Interviewer: A tryptophan on a helix marks our site on bacterial ribosomal RNA small subunit methyltransferase D.

The target sequence is: MPRVKSSRSNPSQSPAPQGKSGFVRIISGQWRGRKLPVKDVEGLRPTTDRVKETIFNWLAPHVRGTRCLDLFAGSGGLGLEALSRYAEQVTLIEMDKGAADQIKKNLAALGSSQGQVIQSDAVSWLQGPATPFDLVFLDPPFRRELLPQVCDLLEQRGWLAADALIYLEREKEMADLALPASWQLLKDKQAGQVCYQLYLREVNNEASL

The starting 71-residue minibinder is: MTEEERRREEYEENMELPALLILLARRRSRRRGGPRRLTDEQVFQNAARVYREMGVSEELLEELRELVRRQ

Structure prediction before any mutation:
Amino acid sequence: MPRVKSSRSNPSQSPAPQGKSGFVRIISGQWRGRKLPVKDVEGLRPTTDRVKETIFNWLAPHVRGTRCLDLFAGSGGLGLEALSRYAEQVTLIEMDKGAADQIKKNLAALGSSQGQVIQSDAVSWLQGPATPFDLVFLDPPFRRELLPQVCDLLEQRGWLAADALIYLEREKEMADLALPASWQLLKDKQAGQVCYQLYLREVNNEASL
Amino acid sequence: MTEEERRREEYEENMELPALLILLARRRSRRRGGPRRLTDEQVFQNAARVYREMGVSEELLEELRELVRRQ
């Protein structure tokens, strides 16, 4: 029984009502078919298996050997899938302590030392010392001003390698979102009120900056 | 839409993206250099293995190789 679906060990508390913790399923890779418990985070919804299939079908051969950032990790579903598909390393940023701790437990259960979980606010973390990532997953909570701020920090502060790929999940009504000019749209799919987009960061003919 | 129709359309529509992703993986390998650098053929074969597991035919894989070669 996955821990996320079970009650808590807190003696003064009943198990969550119908809000039992759910599962994230690994779709492919070295941990294909594993079900991992997740913490129910207020205001966020776990990425469904269908959405993960779509995203990783787009990215399928690229994930191996990449340095990935899951900036709003939530359940860790995207970052854990990338690790299962042989990403070189994945950094998972999650502000909620319970969710972050659950991702750490899941990494331990999988026996992986290539995932790093950091409990932090995404904007605050991006202000620190940067290292370039090849693949970034952006699935922020519903705050209109948050996404443009994060995208600017990623581009301006050295968080993106040359030719980095950025996955962006956003509300449909944010159609006028201003993104860095170097980000070129490769895929755009809509389901309900959500758009899932894949961007390529194109750096002009400079050997390095 | 049936699953088969969706899968066929995905392959037909997505060959440009697969080719681009292989080219990006080649560029990444070349930038890293050193003993871990992969040859262009090794990069292609890594991608081809994944696509084969997803059900992509050998005929489409050859088309993909041609698209990548023309870079």
């Amino acid at each position: 029984m996955p821990r996320v679906k079970s009650s808590r060990s807190n003696p003064s508390q009943s198990p969550a009502p119908q809000g039992k913790s759910g599962f994230v399923r690994i779709i492919s890779g070295q941990w294909r078919g594993r079900k991992l418990p997740v913490k129910d985070v207020e205001g966020l919804r776990p990425t469904t298996d269908r959405v993960k299939e779509t995203i990783f079908n787009w990215l399928a051969p690229h994930v191996r050997g990449t340095r990935c950032l899951d900036l709003f990790a939530g359940s860790g579903g995207l970052g854990l899938e990338a690790l299962s598909r042989y990403a070189e390393q994945v950094t998972l940023i999650e502000m909620d302590k319970g969710a972050a701790d659950q991702i750490k437990k899941n990494l331990a259960a999988l026996g992986s030392s290539q995932g790093q979980v950091i409990q932090s606010d995404a904007v605050s973390w991006l202000q620190g010392p940067a290292t370039p990532f090849d693949l970034v997953f952006l699935d922020p909570p519903f705050r209109r001003e948050l996404l443009p701020q994060v995208c600017d920090l990623l581009e301006q502060r050295g968080w993106l390698a040359a030719d980095a790929l950025i996955y962006l999940e956003r509300e449909k009504e944010m159609a006028d979102l201003a993104l860095p000019a170097s980000w070129q749209l490769l895929k755009d799919k809509q389901a309900g009120q959500v758009c899932y987009q894949l961007y390529l960061r194109e750096v002009n003919n400079e050997a390095s900056l | 839409m049936t699953e088969e129709e969706r899968r066929r359309e995905e392959y037909e529509e997505n060959m440009e993206l697969p080719a681009l992703l292989i080219l990006l993986a080649r560029r990444r390998s070349r930038r890293r250099g050193g003993p871990r650098r992969l040859t262009d053929e090794q990069v292609f074969q890594n991608a081809a293995r994944v696509y084969r597991e997803m059900g992509v035919s050998e005929e489409l894989l050859e088309e993909l190789r041609e698209l990548v070669r023309r870079q």

How do they meet?

Designer: Every structure and binding effect here is computed, not measured in a laboratory. The binder's first helix lays leucines against target W58, L59, L165, L186 and L200, and arginines against target E88, D134 and D163. Its second helix covers target P61. Each design mutates the reference, our best binder so far.

Interviewer: What follows from R to H at position 6 with L to S at position 17?

Designer: Decline, predicted to be large. Binder L17 packs against target W58, K187 and L198, whereas serine only grazes K187. H6 loses arginine's proximity to target R50. The binder shifts and three other leucines lose contacts, suggesting a missing hydrophobic anchor, though neither mutation is isolated.

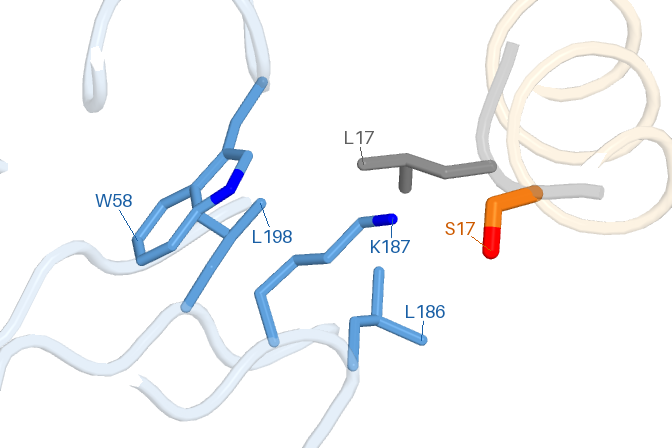
L to S at position 17 by target W58, L186, K187 and L198, with the old side chain gray, the new orange and target residues blue. The close-ups each come from a single predicted structure, whose polar contacts are dashed; the text follows the consensus of the predictions, so the two can differ.

Interviewer: Which direction does binding move with M to E at position 54?

Designer: Nowhere; the prediction stays flat. This second-helix position stops touching target N57, while binder R36 gains a possibly compensating salt bridge to target E88.

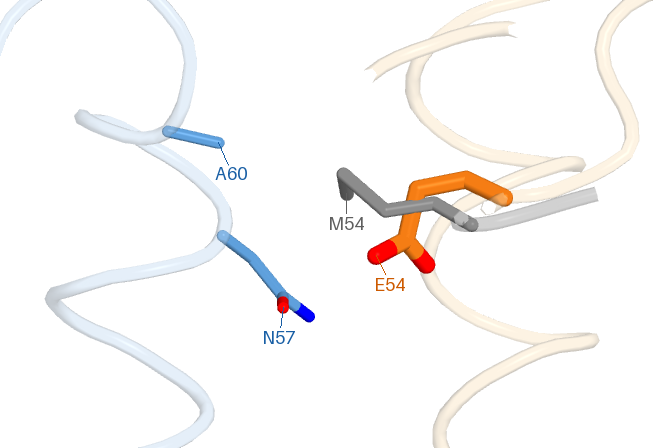
M to E at position 54, beside target N57 and A60.

Interviewer: Could L to V at position 17 with A to F at position 47 cost some grip?

Designer: Yes, the modelled grip loosens. Valine keeps only target K187. Phenylalanine extends alanine's contact with target P61 to A60 and H62, but binder Y51 loses that proline. Either shorter reach or crowding could be responsible.

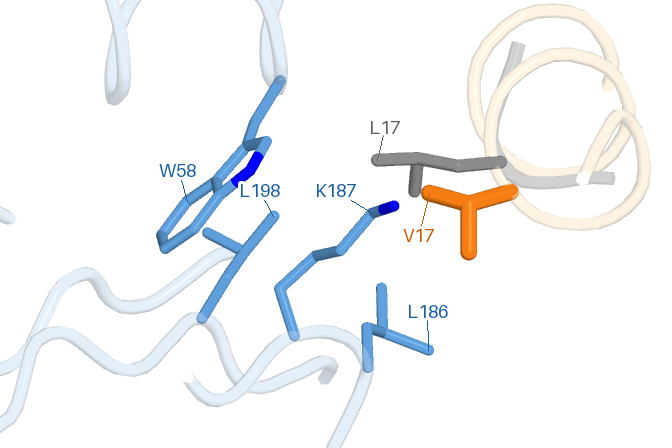
L to V at position 17, near target W58, K187 and L198.

Interviewer: Does E to N at position 10 with R to E at position 28 weaken or strengthen binding?

Designer: It greatly weakens predicted binding. Binder E10's hydrogen bond to target N57 disappears, as do binder R28's contacts with target D134 and the R64 backbone, and the binder shifts. Glutamate may be repelled by that aspartate.

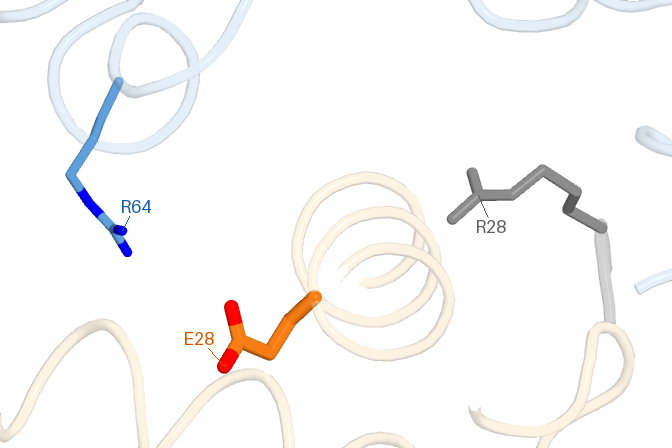
R to E at position 28 near target R64, with the old binder overlaid on the new pose.

Interviewer: Is E to D at position 3 predicted to give stronger binding?

Designer: No, it appears comparable. Near the binder's tip, glutamate merely brushes target R50 and aspartate finds no lasting partner, so little changes.

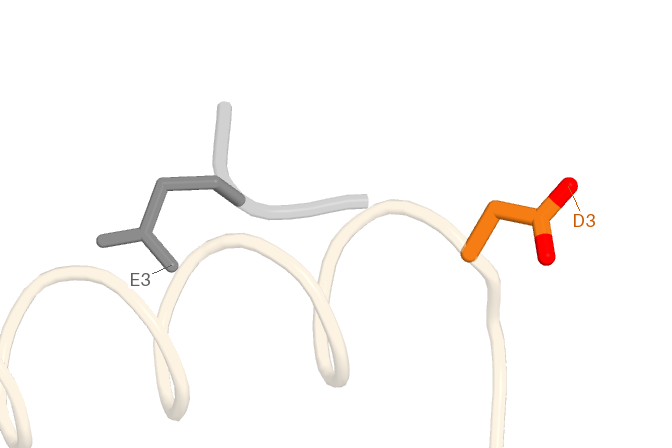
E to D at position 3, with the old binder overlaid on the new pose.

Interviewer: Give me a verdict on the effect of E to R at position 9.

Designer: None, in the prediction. Neither side chain at this first-helix position consistently touches the target, which probably makes the charge reversal harmless.

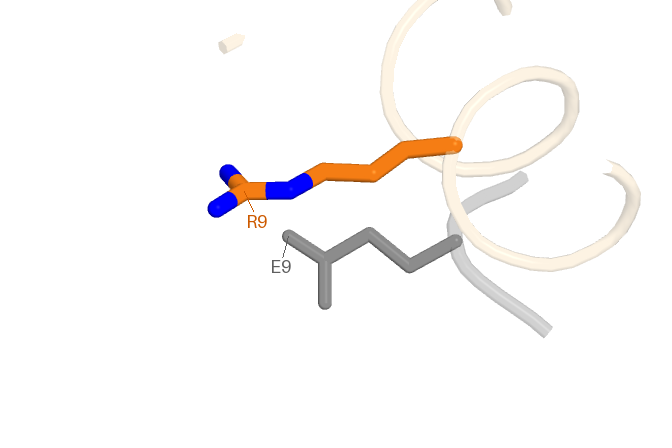
E to R at position 9, with the old binder overlaid on the new pose.

Interviewer: Which way does binding go with N to W at position 14 and A to W at position 47?

Designer: Downward, as modelled. Binder N14 grazes target K187, while W14 holds nothing. Binder W47 adds target A60 to its P61 contact, but binder R32 loses its hydrogen bond to the target's G65 backbone. Both designs with an aromatic at 47 suffer, hinting at limited room, though each carries another mutation.

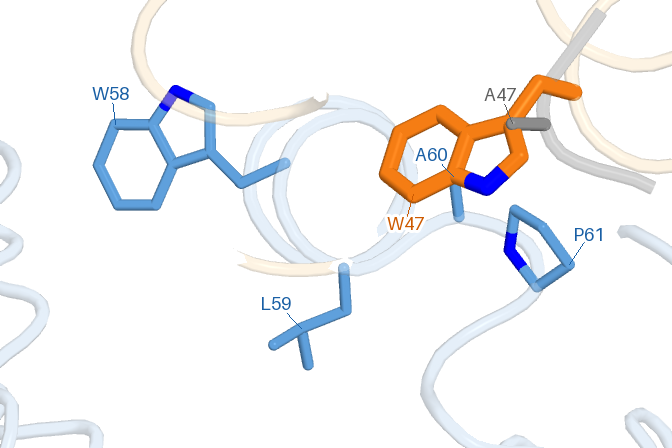
A to W at position 47 by target A60 and P61, overlaid on the new pose.

Interviewer: Could R to D at position 6 loosen the grip?

Designer: No, the predicted grip stays as before. Aspartate removes a like-charge encounter with target R50 but forms nothing lasting. That tolerance points toward position 17 as the first design's problem.

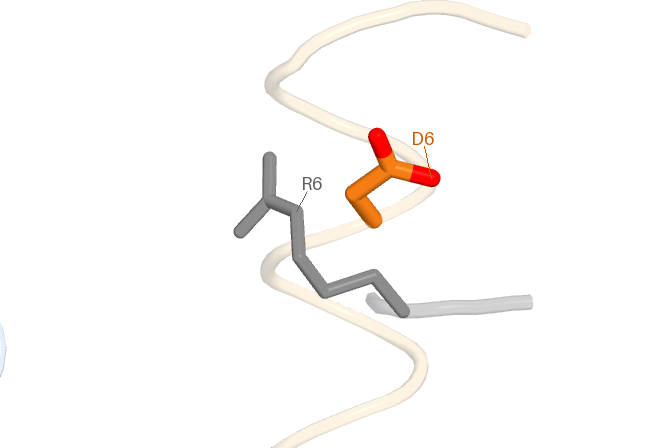
R to D at position 6, with the old binder overlaid on the new pose.

Interviewer: Does R to V at position 27 with Y to R at position 51 strengthen or weaken binding?

Designer: It weakens computed binding sharply. In the reference, binder R27 forms a salt bridge with target D163, and binder Y51 rests on target P61. The variant cannot be placed reliably, so its contacts are unknown, though valine cannot supply that bridge.

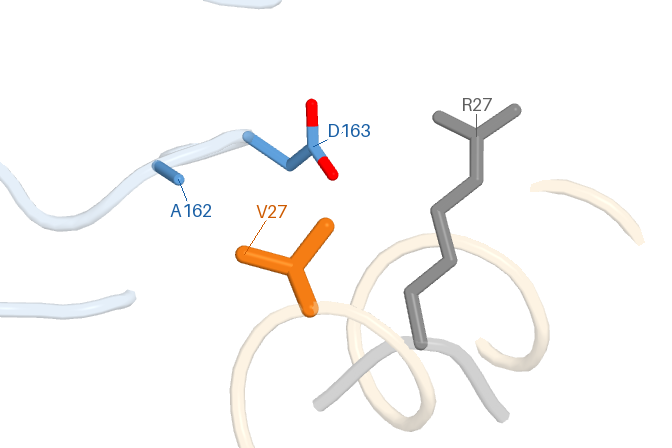
R to V at position 27 near target A162 and D163, overlaid on the earlier pose.

Interviewer: Is Y to L at position 51 predicted to give stronger binding?

Designer: Yes, it appears stronger, and this becomes the reference. Leucine gives up tyrosine's steady contact with target P61, while binder R28 gains a hydrogen bond to target H62. Perhaps a smaller hydrophobic side chain lets the helices settle better.

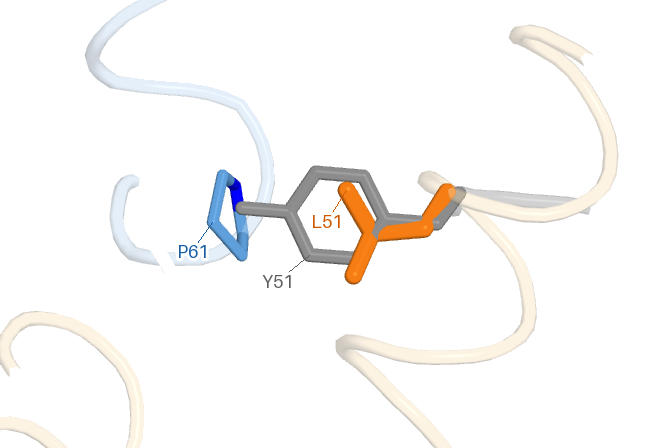
Y to L at position 51, beside target P61.

Interviewer: Sum up L to Y at position 20 with R to Q at position 31.

Designer: Decline, by the prediction. Position 20 trades target L186 for L200, and neutral glutamine loses arginine's salt bridge to target D163. Either change could carry the cost.

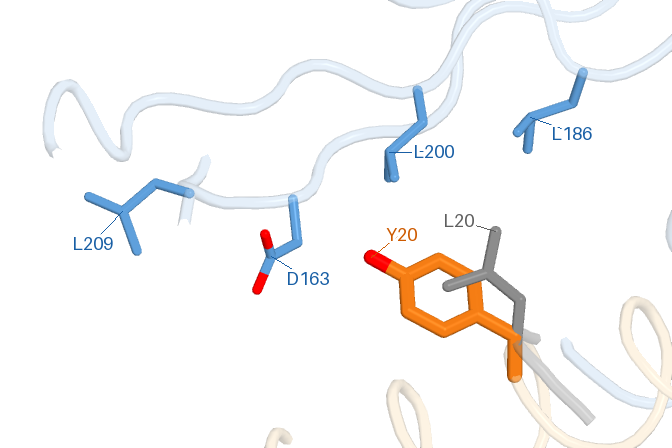
L to Y at position 20, among target D163, L186 and L200.

Interviewer: Where does binding move with R to M at position 28?

Designer: Steeply downward in the prediction. Arginine hydrogen-bonds to target H62 and the R64 backbone and lies against T66 and D134. With methionine, no trustworthy arrangement emerges. Length alone seems insufficient without arginine's charge and hydrogen-bond donors.

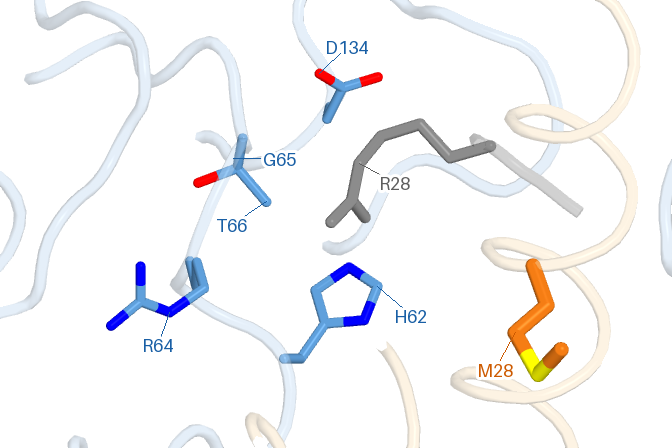
R to M at position 28 near target H62, R64, T66 and D134, overlaid on the earlier pose.

Interviewer: Could L to V at position 24 cost some grip?

Designer: No, the expected grip holds. Valine keeps target H62 and D163 but no longer reaches L165 or L200. Binder R28 also loses target T66, and binder R32 its bridge to target D134. The contacts don't explain this tolerance.

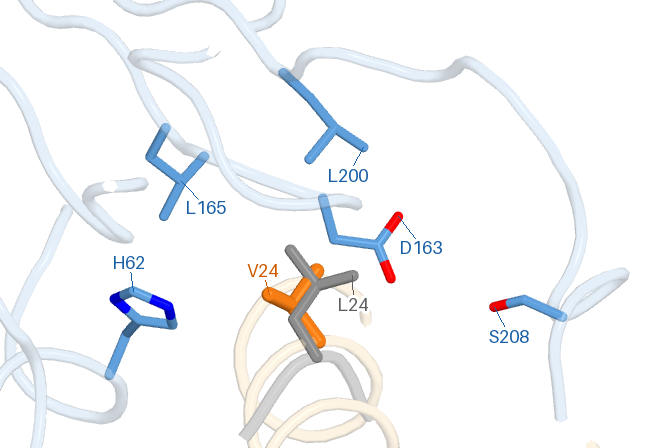
L to V at position 24, among target H62, D163, L165 and L200.

Interviewer: Does L to N at position 21 weaken or strengthen binding?

Designer: It weakens modelled binding. Asparagine still touches target P61 and H62 and hydrogen-bonds to the W58 backbone, but loses L59 and L165. A polar bond apparently cannot replace that hydrophobic packing.

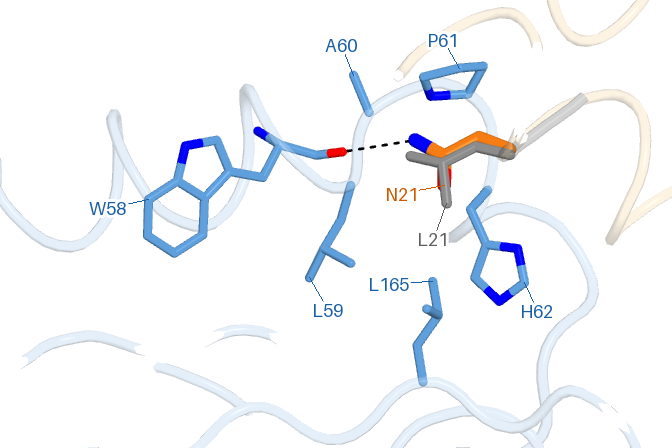
L to N at position 21, among target W58, L59, H62 and L165.

Interviewer: Is A to S at position 25 with V to Y at position 56 predicted to bind more strongly?

Designer: Yes, it appears to, and it becomes the reference. Alanine only skims target H62, whereas serine hydrogen-bonds to it. Binder E13 also gains packing with target W58 and a salt bridge to K187. Loop position 56 has no lasting target contact either way, so serine offers the simpler explanation, but tyrosine could act indirectly.

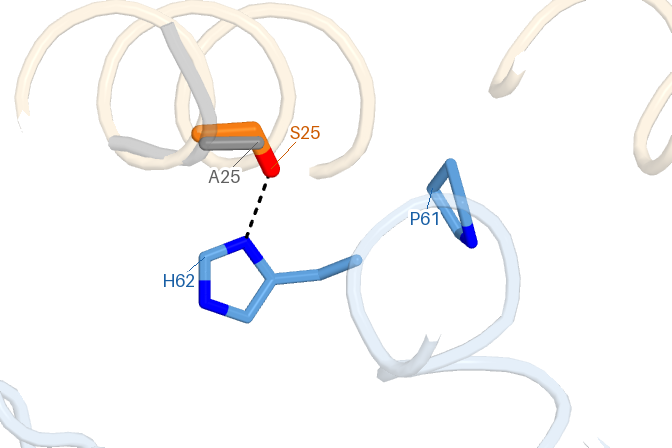
A to S at position 25, beside target P61 and H62.

Interviewer: What verdict describes P to F at position 18 with M to E at position 54?

Designer: Decline, as computed. Proline hardly reaches target P61, while phenylalanine rests on it and W58. Glutamate abandons methionine's packing against target N57 and A60, just brushing S28 and R85. Binder E13 loses its new packing on target W58 and its salt bridge, although its backbone and binder N14 gain hydrogen bonds to target K187. Glutamate alone is neutral in the starting binder, which casts suspicion on phenylalanine, but the reference now differs.

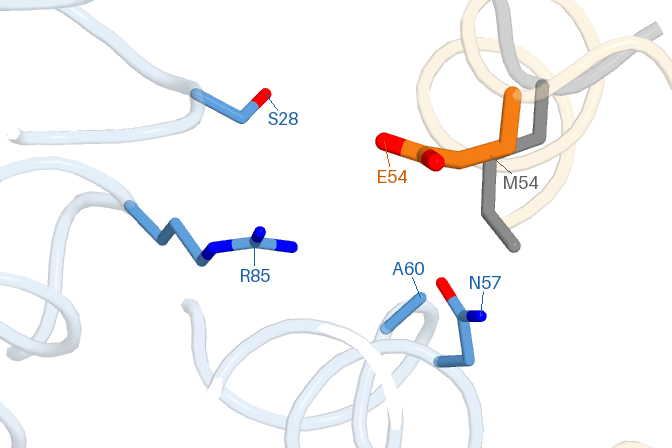
M to E at position 54, among target S28, N57, A60 and R85.

Interviewer: Which design is best overall?

Designer: The one carrying Y to L at position 51, A to S at position 25 and V to Y at position 56. It is predicted to bind far better than the start, with a confidently modelled interface in which binder L51 does touch target P61.

Its sequence is: MTEEERRREEYEENMELPALLILLSRRRSRRRGGPRRLTDEQVFQNAARVLREMGYSEELLEELRELVRRQ

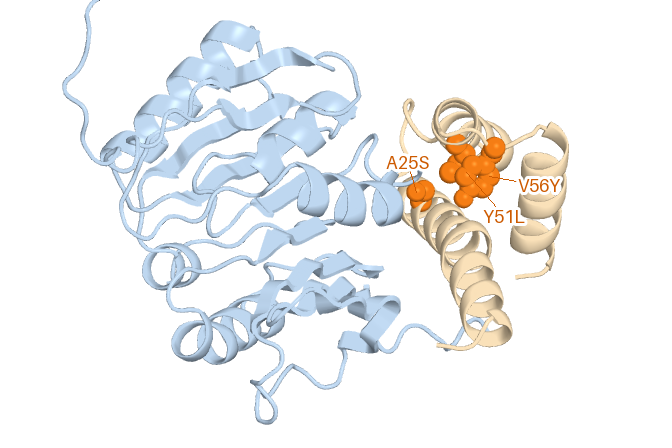
The final complex, with the target pale blue, the binder pale orange and side chains that differ from the start as orange spheres.

Interviewer: What does this target want from a binder?

Designer: The predictions favor hydrophobic packing beside a row of arginines. The clearest cases are binder L21 against target L59 and L165, and binder R28 bonding to the target's H62 and R64 loop. Paired mutations also support leucine at 17 against target W58, arginines at 27 and 31 facing target D163, and serine at 25 beside target H62. Leucine is preferred over tyrosine at binder position 51, while 3, 6, 9 and 24 tolerate the single changes tried. The predictions disfavor a polar residue at 21 or losing arginine at 28 and, less certainly, shrinking 17 or putting aromatics at 18, 20 or 47.